# Fitting a nanobody to Lysophospholipase L1

How can a binder cover nonpolar surface while satisfying the charges and backbone groups beside it? This site on Lysophospholipase L1 from Oscillospiraceae mixes all three, and any polar group that loses its water needs another partner.

Target sequence: MKRLTQIQVLGDSVLKGVQVDPATNRYITKNEIDIPALEREFGLVVRNQSHFGATCVKGARLLDRLLSRAEPCDAVVMDFGGNDCDYTWPEIAADPAGTHQPHVPPTEFKERYRTMIRKIQERDMVPVLVTLPPLEPQRFFDWWCKDLDQPAVRRWLGGISNIYAHQEHYSRIVEQVAREEGAALVDVRGTFLNHGHLETLICADGTHPNSAGQELITQAFREFGLRWEKALRQQTA

Starting nanobody: QVQLVESGGGLVQAGGSLRLSCAASGFTHPPFFMYWYRQAPGKEREWVAAISIFLDDIEYADSVKGRFTISRDNAKNTVYLQMNSLKPEDTAVYYCYVRRSRDYWGQGTQVTVSA

Predicted complex (target, then binder):
Amino acid sequence: MKRLTQIQVLGDSVLKGVQVDPATNRYITKNEIDIPALEREFGLVVRNQSHFGATCVKGARLLDRLLSRAEPCDAVVMDFGGNDCDYTWPEIAADPAGTHQPHVPPTEFKERYRTMIRKIQERDMVPVLVTLPPLEPQRFFDWWCKDLDQPAVRRWLGGISNIYAHQEHYSRIVEQVAREEGAALVDVRGTFLNHGHLETLICADGTHPNSAGQELITQAFREFGLRWEKALRQQTA
Amino acid sequence: QVQLVESGGGLVQAGGSLRLSCAASGFTHPPFFMYWYRQAPGKEREWVAAISIFLDDIEYADSVKGRFTISRDNAKNTVYLQMNSLKPEDTAVYYCYVRRSRDYWGQGTQVTVSA
Repeated sequence: MKRLTQIQVLGDSVLKGVQVDPATNRYITKNEIDIPALEREFGLVVRNQSHFGATCVKGARLLDRLLSRAEPCDAVVMDFGGNDCDYTWPEIAADPAGTHQPHVPPTEFKERYRTMIRKIQERDMVPVLVTLPPLEPQRFFDWWCKDLDQPAVRRWLGGISNIYAHQEHYSRIVEQVAREEGAALVDVRGTFLNHGHLETLICADGTHPNSAGQELITQAFREFGLRWEKALRQQTA
Repeated sequence: QVQLVESGGGLVQAGGSLRLSCAASGFTHPPFFMYWYRQAPGKEREWVAAISIFLDDIEYADSVKGRFTISRDNAKNTVYLQMNSLKPEDTAVYYCYVRRSRDYWGQGTQVTVSA
């Protein structure tokens, strides 16, 4: 079994390490995900190409560029879904009785992930998918809809809990497509849920993990790395 | 060159047991998941079970839960299917399967369960 050492990360603001500065309420790239510690522990070289606002559509373009180059790569870590599942909330506020689609609808999101996984496997690389950290739905609504007709948005939503359920659906698609296509999975969402007290892990925007949440992301990747090394040792026993 | 080689099929009376094996070779990285499928005469191929390289990521089709056990030996890169309490409706060709950029199927092993 070949050791994985050259890692590319294609992700969004979560793996970019974006936070809300509580003093200013502005977005900052504080990035407390401890990639250097993971690199030291597992003997990795990680190139993180995560972008604020990225969907799997941008992810597919980044993957095509990566695959067109002759750079060493053993595994591709993919972290999408958070922007894919999102809506253009001002449009909903203006037309709450209308039909609105997420930026990348569920069927398209799943098929684009399937295509990306297969392209990685064609190059004899390991696709690694990442589940979505949970949202805090009340903070999400308060932050992203603060200047909108909130009663209109609530009429369309049917309930604040549907913000959480909708994003959870996308995280379950990630799990499903990874299983169906034989891809590896880092269960960030499960790590957050097992910790509990979600309100202590998420920034004021209800979306981005804070410092404690970013420590849990590091922990989820470390747990995956340990399980991978165990499997590697079992192959050589 | 990738190969999946099943063995362990045969004829058994209802209520009996069989253990299937599938050895995988030719992969530069071991498959993350390995799968069992089966195809009864005149029917479509159906999924039976899956196991990951981590060994504790296991799923079964509802029709076999509690009767079949999937396991995997990472040192041999081999997946097993222990089939207990066999029924005539379990009669099928059983296939080892790996999903990568393309489908990899073994040649299959016949399991026949007589009444």

Every structure and every effect on binding described here comes from computation, not from measurement. Numbering runs sequentially along each chain and follows no antibody scheme. Each round makes one or more swaps in the baseline, the best design so far. CDR1, CDR2 and CDR3 are the nanobody's binding loops.

## Round 1: H29Y

In CDR1, H29 rests against the target's K2. What happens when a larger tyrosine takes its place?

Result: The modelled interface improves, and H29Y enters the baseline. Y29 lies against target D124 and V126 and hydrogen-bonds to the backbone of M125. Its longer reach probably lets it combine ring packing with a polar contact.

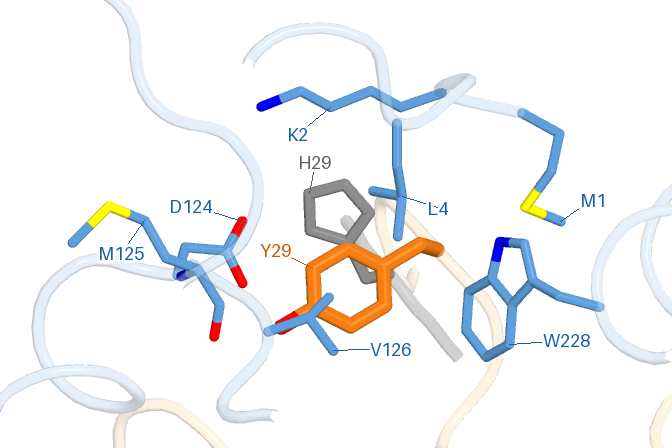
H29Y near target K2, D124, M125 and V126, with the old side chain gray, the new one orange and target residues blue. Dashes in these pictures mark polar contacts in a single prediction; the text follows the consensus of the predictions, so the two can differ.

## Round 2: T28K + S101N

Binder T28 hydrogen-bonds to target D124 and pairs backbones with K2, while S101 in CDR3 grazes target Q121 and E122. How do lysine and asparagine compare?

Result: The pair is predicted to boost binding, and both swaps are kept. K28 retains the backbone bond and lies along target K2 despite their like charges. Both new residues touch target D124, though the threonine's hydrogen bond to it is gone. Added contact may explain the gain, but neither swap can be credited alone.

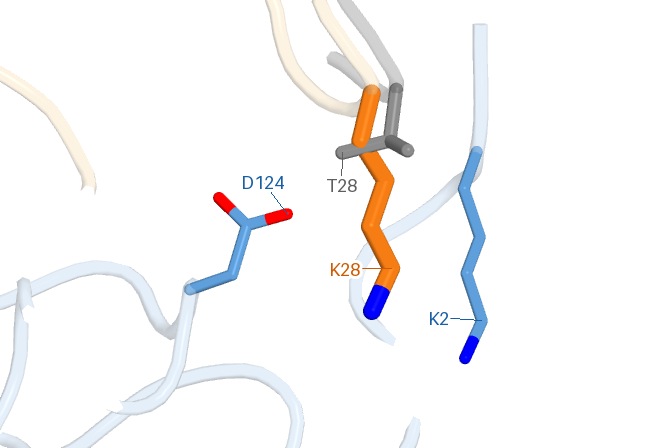
T28K beside target K2 and D124.

## Round 3: D56Q

D56 in CDR2 forms a salt bridge with target R227. Does a neutral glutamine make a difference?

Result: The design ranks about the same, so D56 stays. Q56 only brushes the arginine, suggesting that the bridge adds little, perhaps because water competes for both charges.

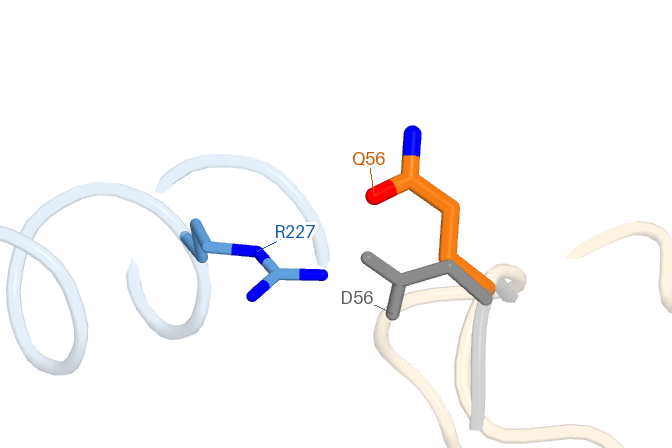
D56Q beside target R227.

## Round 4: F54Y

F54 in CDR2 nestles among F224, R227 and W228 on a target helix, and its backbone hydrogen-bonds to R227. What does adding a hydroxyl to the ring do?

Result: The variant ranks far lower and is dropped. No reliable pose emerges, so contacts cannot explain the loss. One possibility is that this largely nonpolar spot offers the hydroxyl neither room nor a partner.

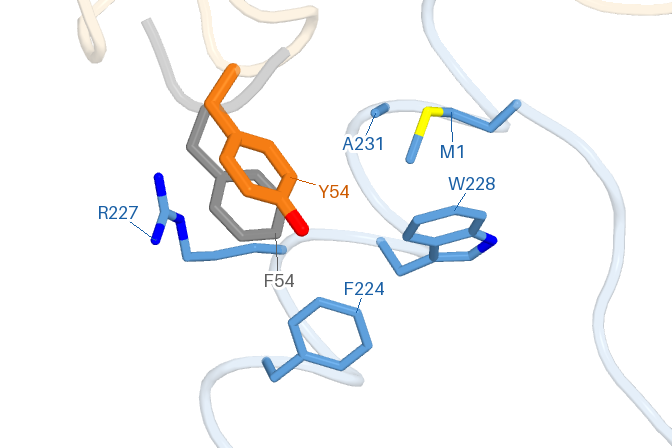
F54Y with target F224, R227 and W228.

## Round 5: F54L + E59D

The binder's F54 sits on that same helix, and its E59 touches target R179. How do a nonaromatic leucine and a shorter acid fare?

Result: The modelled interface deteriorates sharply, and the baseline stands. L54 still meets target R227 and W228 but misses F224, and binder K28 loses its hold on target K2. D59 gains a salt bridge to target R179. Lost aromatic packing is a plausible cause, though the swaps are not separated.

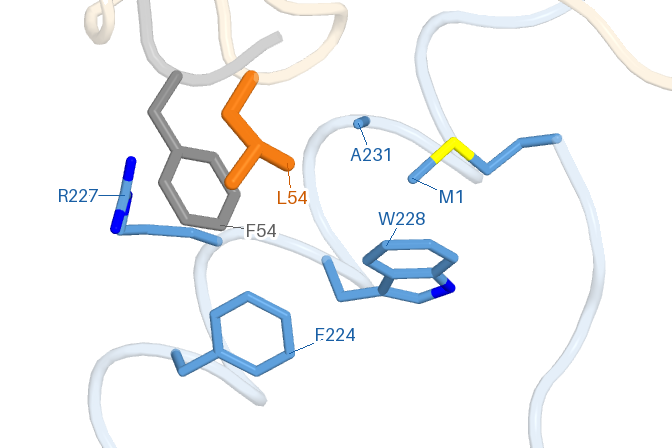
F54L with target F224, R227 and W228.

## Round 6: R99K

R99 in CDR3 contacts target Q121, E181 and the like-charged R118, with a hydrogen bond to Q121. What follows if lysine carries the positive charge instead?

Result: Predicted binding is essentially unchanged, and R99 remains. K99 gives up target Q121 for a salt bridge with E181, while binder E59 gains one with target R179. These exchanges seem to cancel.

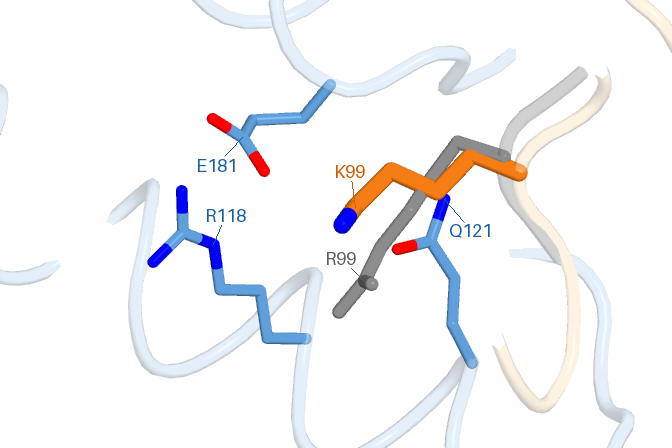
R99K among target R118, Q121 and E181.

## Round 7: F32Y + F33W + I53L

Binder F32 touches target A183, A184, F224 and W228. Its neighbor F33 covers target R179 and G182, and I53 in CDR2 meets target A231. What comes of two rings with polar groups and a differently branched aliphatic chain?

Result: This design is predicted to bind better and becomes the baseline. W33 keeps the old contacts and adds a hydrogen bond to the backbone of target A183, something phenylalanine's ring cannot offer. Y32 retains only the alanines, while L53 reaches target W228 as well as A231. The new bond and the leucine's fit may both contribute.

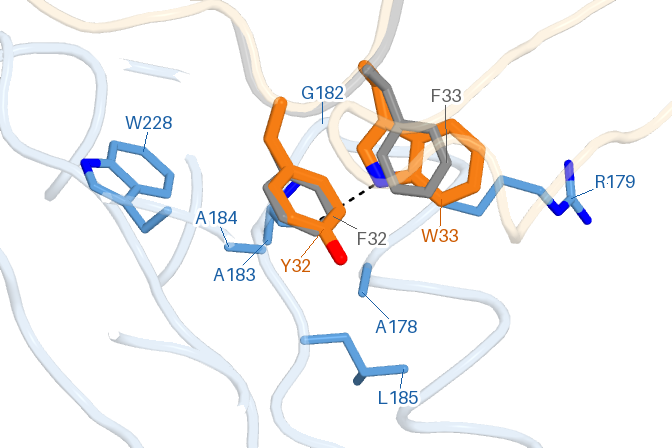
F32Y + F33W with target R179, G182, A183, A184 and W228.

## Round 8: W33F + F54M + D56E

In the binder, W33 bonds to target A183, F54 lies against target F224, R227 and W228, and D56 pairs with that arginine. What if phenylalanine returns at 33, alongside a flexible methionine and a longer acid?

Result: The combination ranks lower and is set aside. F33 lacks the backbone bond, M54 trades target W228 for E223, and E56 finds no lasting partner. Since the salt bridge seemed dispensable in round 3, the ring changes are the likelier causes.

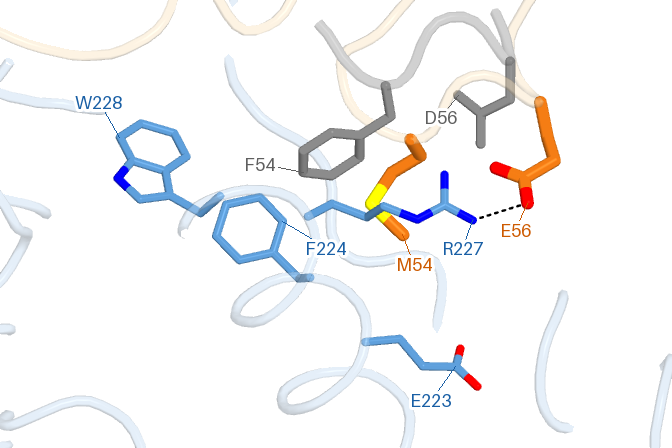
F54M + D56E with target E223, F224, R227 and W228.

## Round 9: L53V

Binder L53 fits against target W228 and A231. How does valine, one carbon smaller, compare?

Result: The swap is predicted to diminish binding greatly, so leucine stays. V53 hardly reaches either residue. Binder F54 also loses its backbone bond to target R227, although binder D57 gains a salt bridge there. Leucine's reach may help seat the whole loop on the helix.

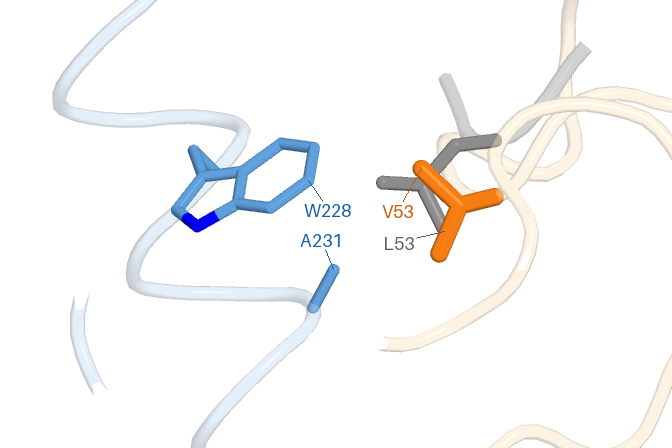
L53V beside target W228 and A231.

## Round 10: Y29E + W33K

Binder Y29 now touches target K2, L4 and V126 and hydrogen-bonds to D74. The binder's W33 spans target R179, G182 and A183. What happens when charged chains replace both rings?

Result: Predicted binding is far worse, and neither swap is kept. E29 contacts only target K2, and K33 only target G182. Both rings' hydrogen bonds vanish, as do binder K28's contacts with target K2. Charge apparently cannot replace these broad surfaces.

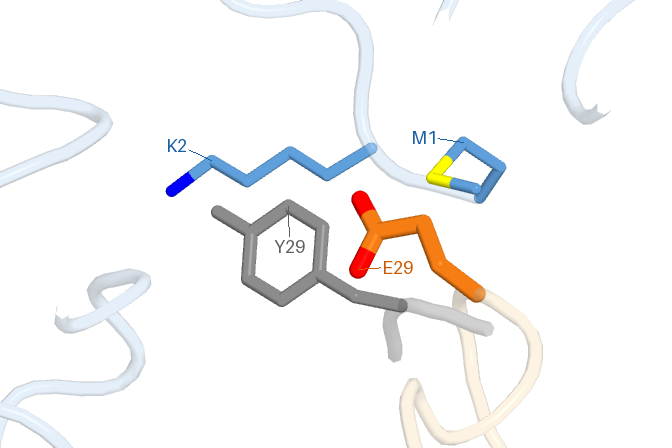
Y29E near target M1 and K2, with the old binder laid onto the new pose.

## Round 11: Y32I + W33T

Binder Y32 rests on target A183 and A184, next to where binder W33 covers target R179 and G182. How do smaller, branched side chains do here?

Result: The design ranks much lower, leaving the baseline intact. I32 keeps the alanines and adds target G182 and W228, but T33 merely skims G182 and makes no bond to A183. That points toward the missing tryptophan, though binder F54's backbone bond is lost too.

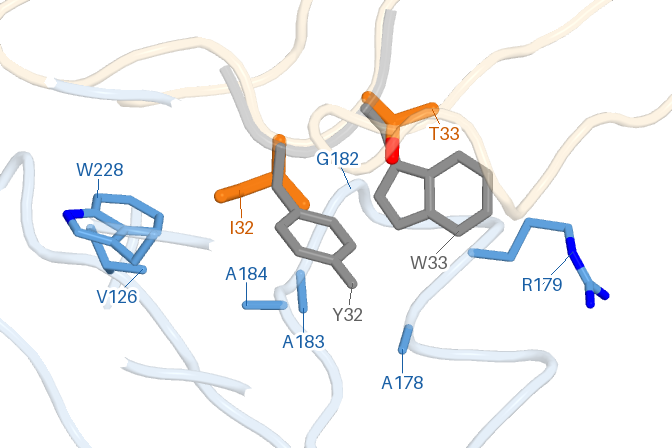
Y32I + W33T with target R179, G182, A183, A184 and W228.

## Round 12: W33Y + N101G

Binder W33 bonds to the backbone of target A183, while binder N101 touches target D124 and pairs backbones with Q121. What do tyrosine and glycine change?

Result: The modelled interface deteriorates, so both are discarded. Y33 covers target R179 and G182 without the A183 bond. G101 still bonds to target Q121 but leaves D124, and binder R99 lets go of Q121. Losses in either loop could be responsible.

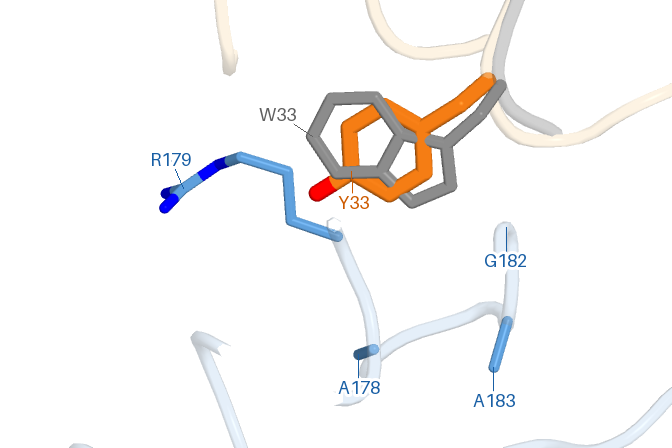
W33Y with target A178, R179, G182 and A183.

## Round 13: Y32M + W33Q + R99Q

The binder's Y32 and W33 cover target R179 and G182 through A184, and its R99 hydrogen-bonds to target Q121. What is the effect of flexible, neutral chains at all three positions?

Result: Predicted binding falls steeply, and the baseline holds. M32 keeps the alanine contacts, but both glutamines make only glancing contact. Binder Y35 also loses its hydrogen bonds to the backbone of target R179 and G182, which suggests that the rings help position their neighbor.

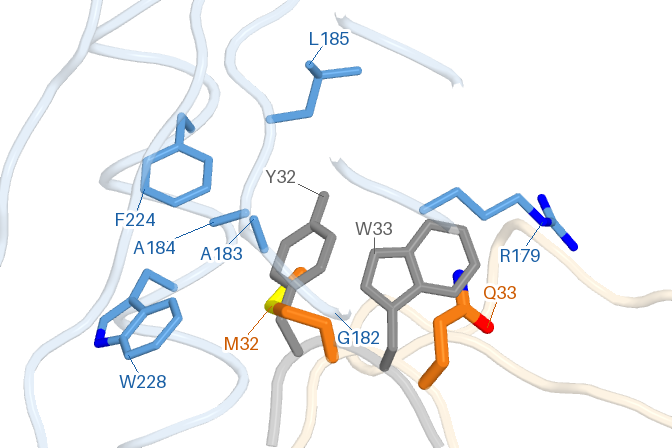
Y32M + W33Q with target R179, G182, A183 and A184.

## Round 14: K28E + Y29H

Binder K28 lies beside the like-charged target K2, and binder Y29 touches target K2, L4, D74 and V126. What if the charge at 28 is reversed and histidine returns at 29?

Result: This pair ranks lower and is not carried forward. E28 keeps the backbone bond to target K2 but meets another like charge in D124. H29 touches only target V126. The reduced contact at 29 fits round 1, though the acid may share the blame.

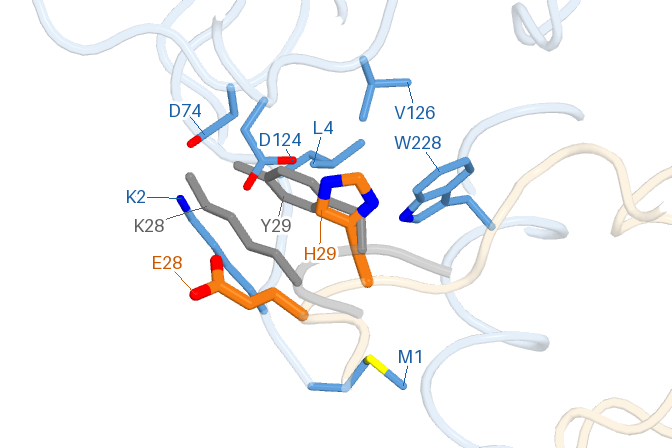
K28E + Y29H with target K2, L4, D74, D124 and V126.

## Round 15: L53G

Binder L53 leans on target W228 and A231. What happens with no side chain at all?

Result: The variant is predicted to bind worse, and L53 is retained. G53 scarcely meets the target, and CDR1 contacts shift from target K2 toward M1. Lost packing probably matters, but the contacts do not clearly explain why glycine costs less than valine.

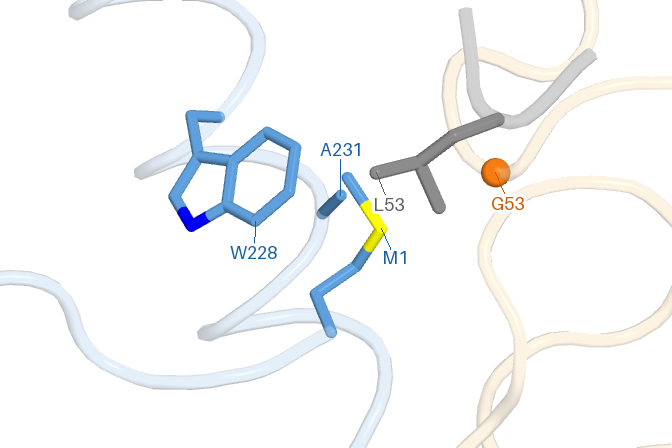
L53G with target M1, W228 and A231.

## Round 16: Y32H

Binder Y32 sits over target A183 and A184. How does histidine's smaller ring compare?

Result: The swap is predicted to diminish binding, so tyrosine stays. H32 touches the same alanines, while binder R99 loses its hydrogen bond to target Q121. The local contacts leave the drop unexplained, although a more polar ring may suit alanine's methyl groups less well.

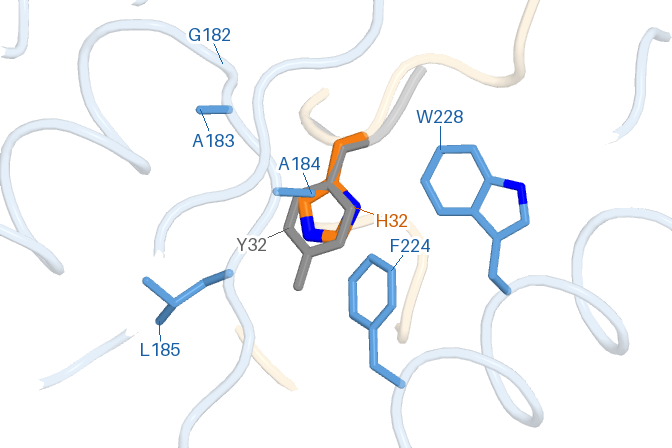
Y32H with target A183, A184, F224 and W228.

## The final design

The best design is the one from round 7, carrying T28K + H29Y + F32Y + F33W + I53L + S101N. It ranks far higher than the start, and its interface is predicted with confidence.

Final sequence: QVQLVESGGGLVQAGGSLRLSCAASGFKYPPYWMYWYRQAPGKEREWVAAISLFLDDIEYADSVKGRFTISRDNAKNTVYLQMNSLKPEDTAVYYCYVRRNRDYWGQGTQVTVSA

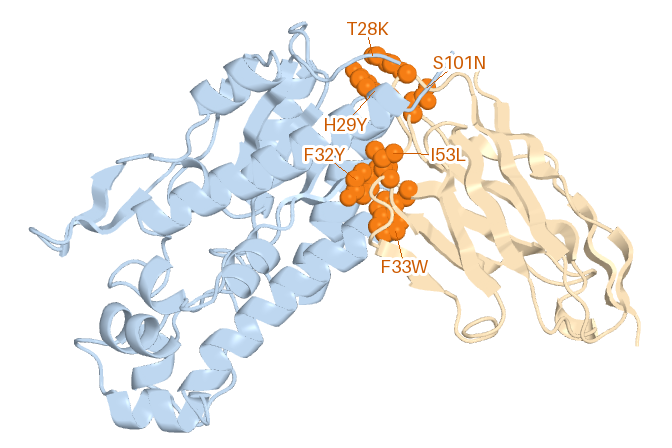
The final complex, with the target pale blue, the binder pale orange and side chains that differ from the start as orange spheres.

## What this target wants from a binder

In CDR1, the predictions favor large rings that combine packing with hydrogen bonding: tyrosine at 29, by target D74 and V126, and tryptophan at 33, over target R179 through A183. Tyrosine's advantage at 29 is shown by a single swap, whereas position 33 only ever changes alongside others. At 32, tyrosine is preferred to histidine over the target's alanines.

In CDR2, they favor well-fitted nonpolar side chains against the target helix bearing F224, W228 and A231: leucine at 53 and phenylalanine at 54. Binder positions 56 and 99 are more forgiving, accepting glutamine and lysine respectively. The binder's K28 and N101 are supported as a pair.

The models argue against shrinking 53, adding a hydroxyl at 54, or replacing the CDR1 rings with small, flexible or charged chains. New salt bridges appear in several lower-ranked designs, so they look like poor compensation for lost packing and backbone hydrogen bonds.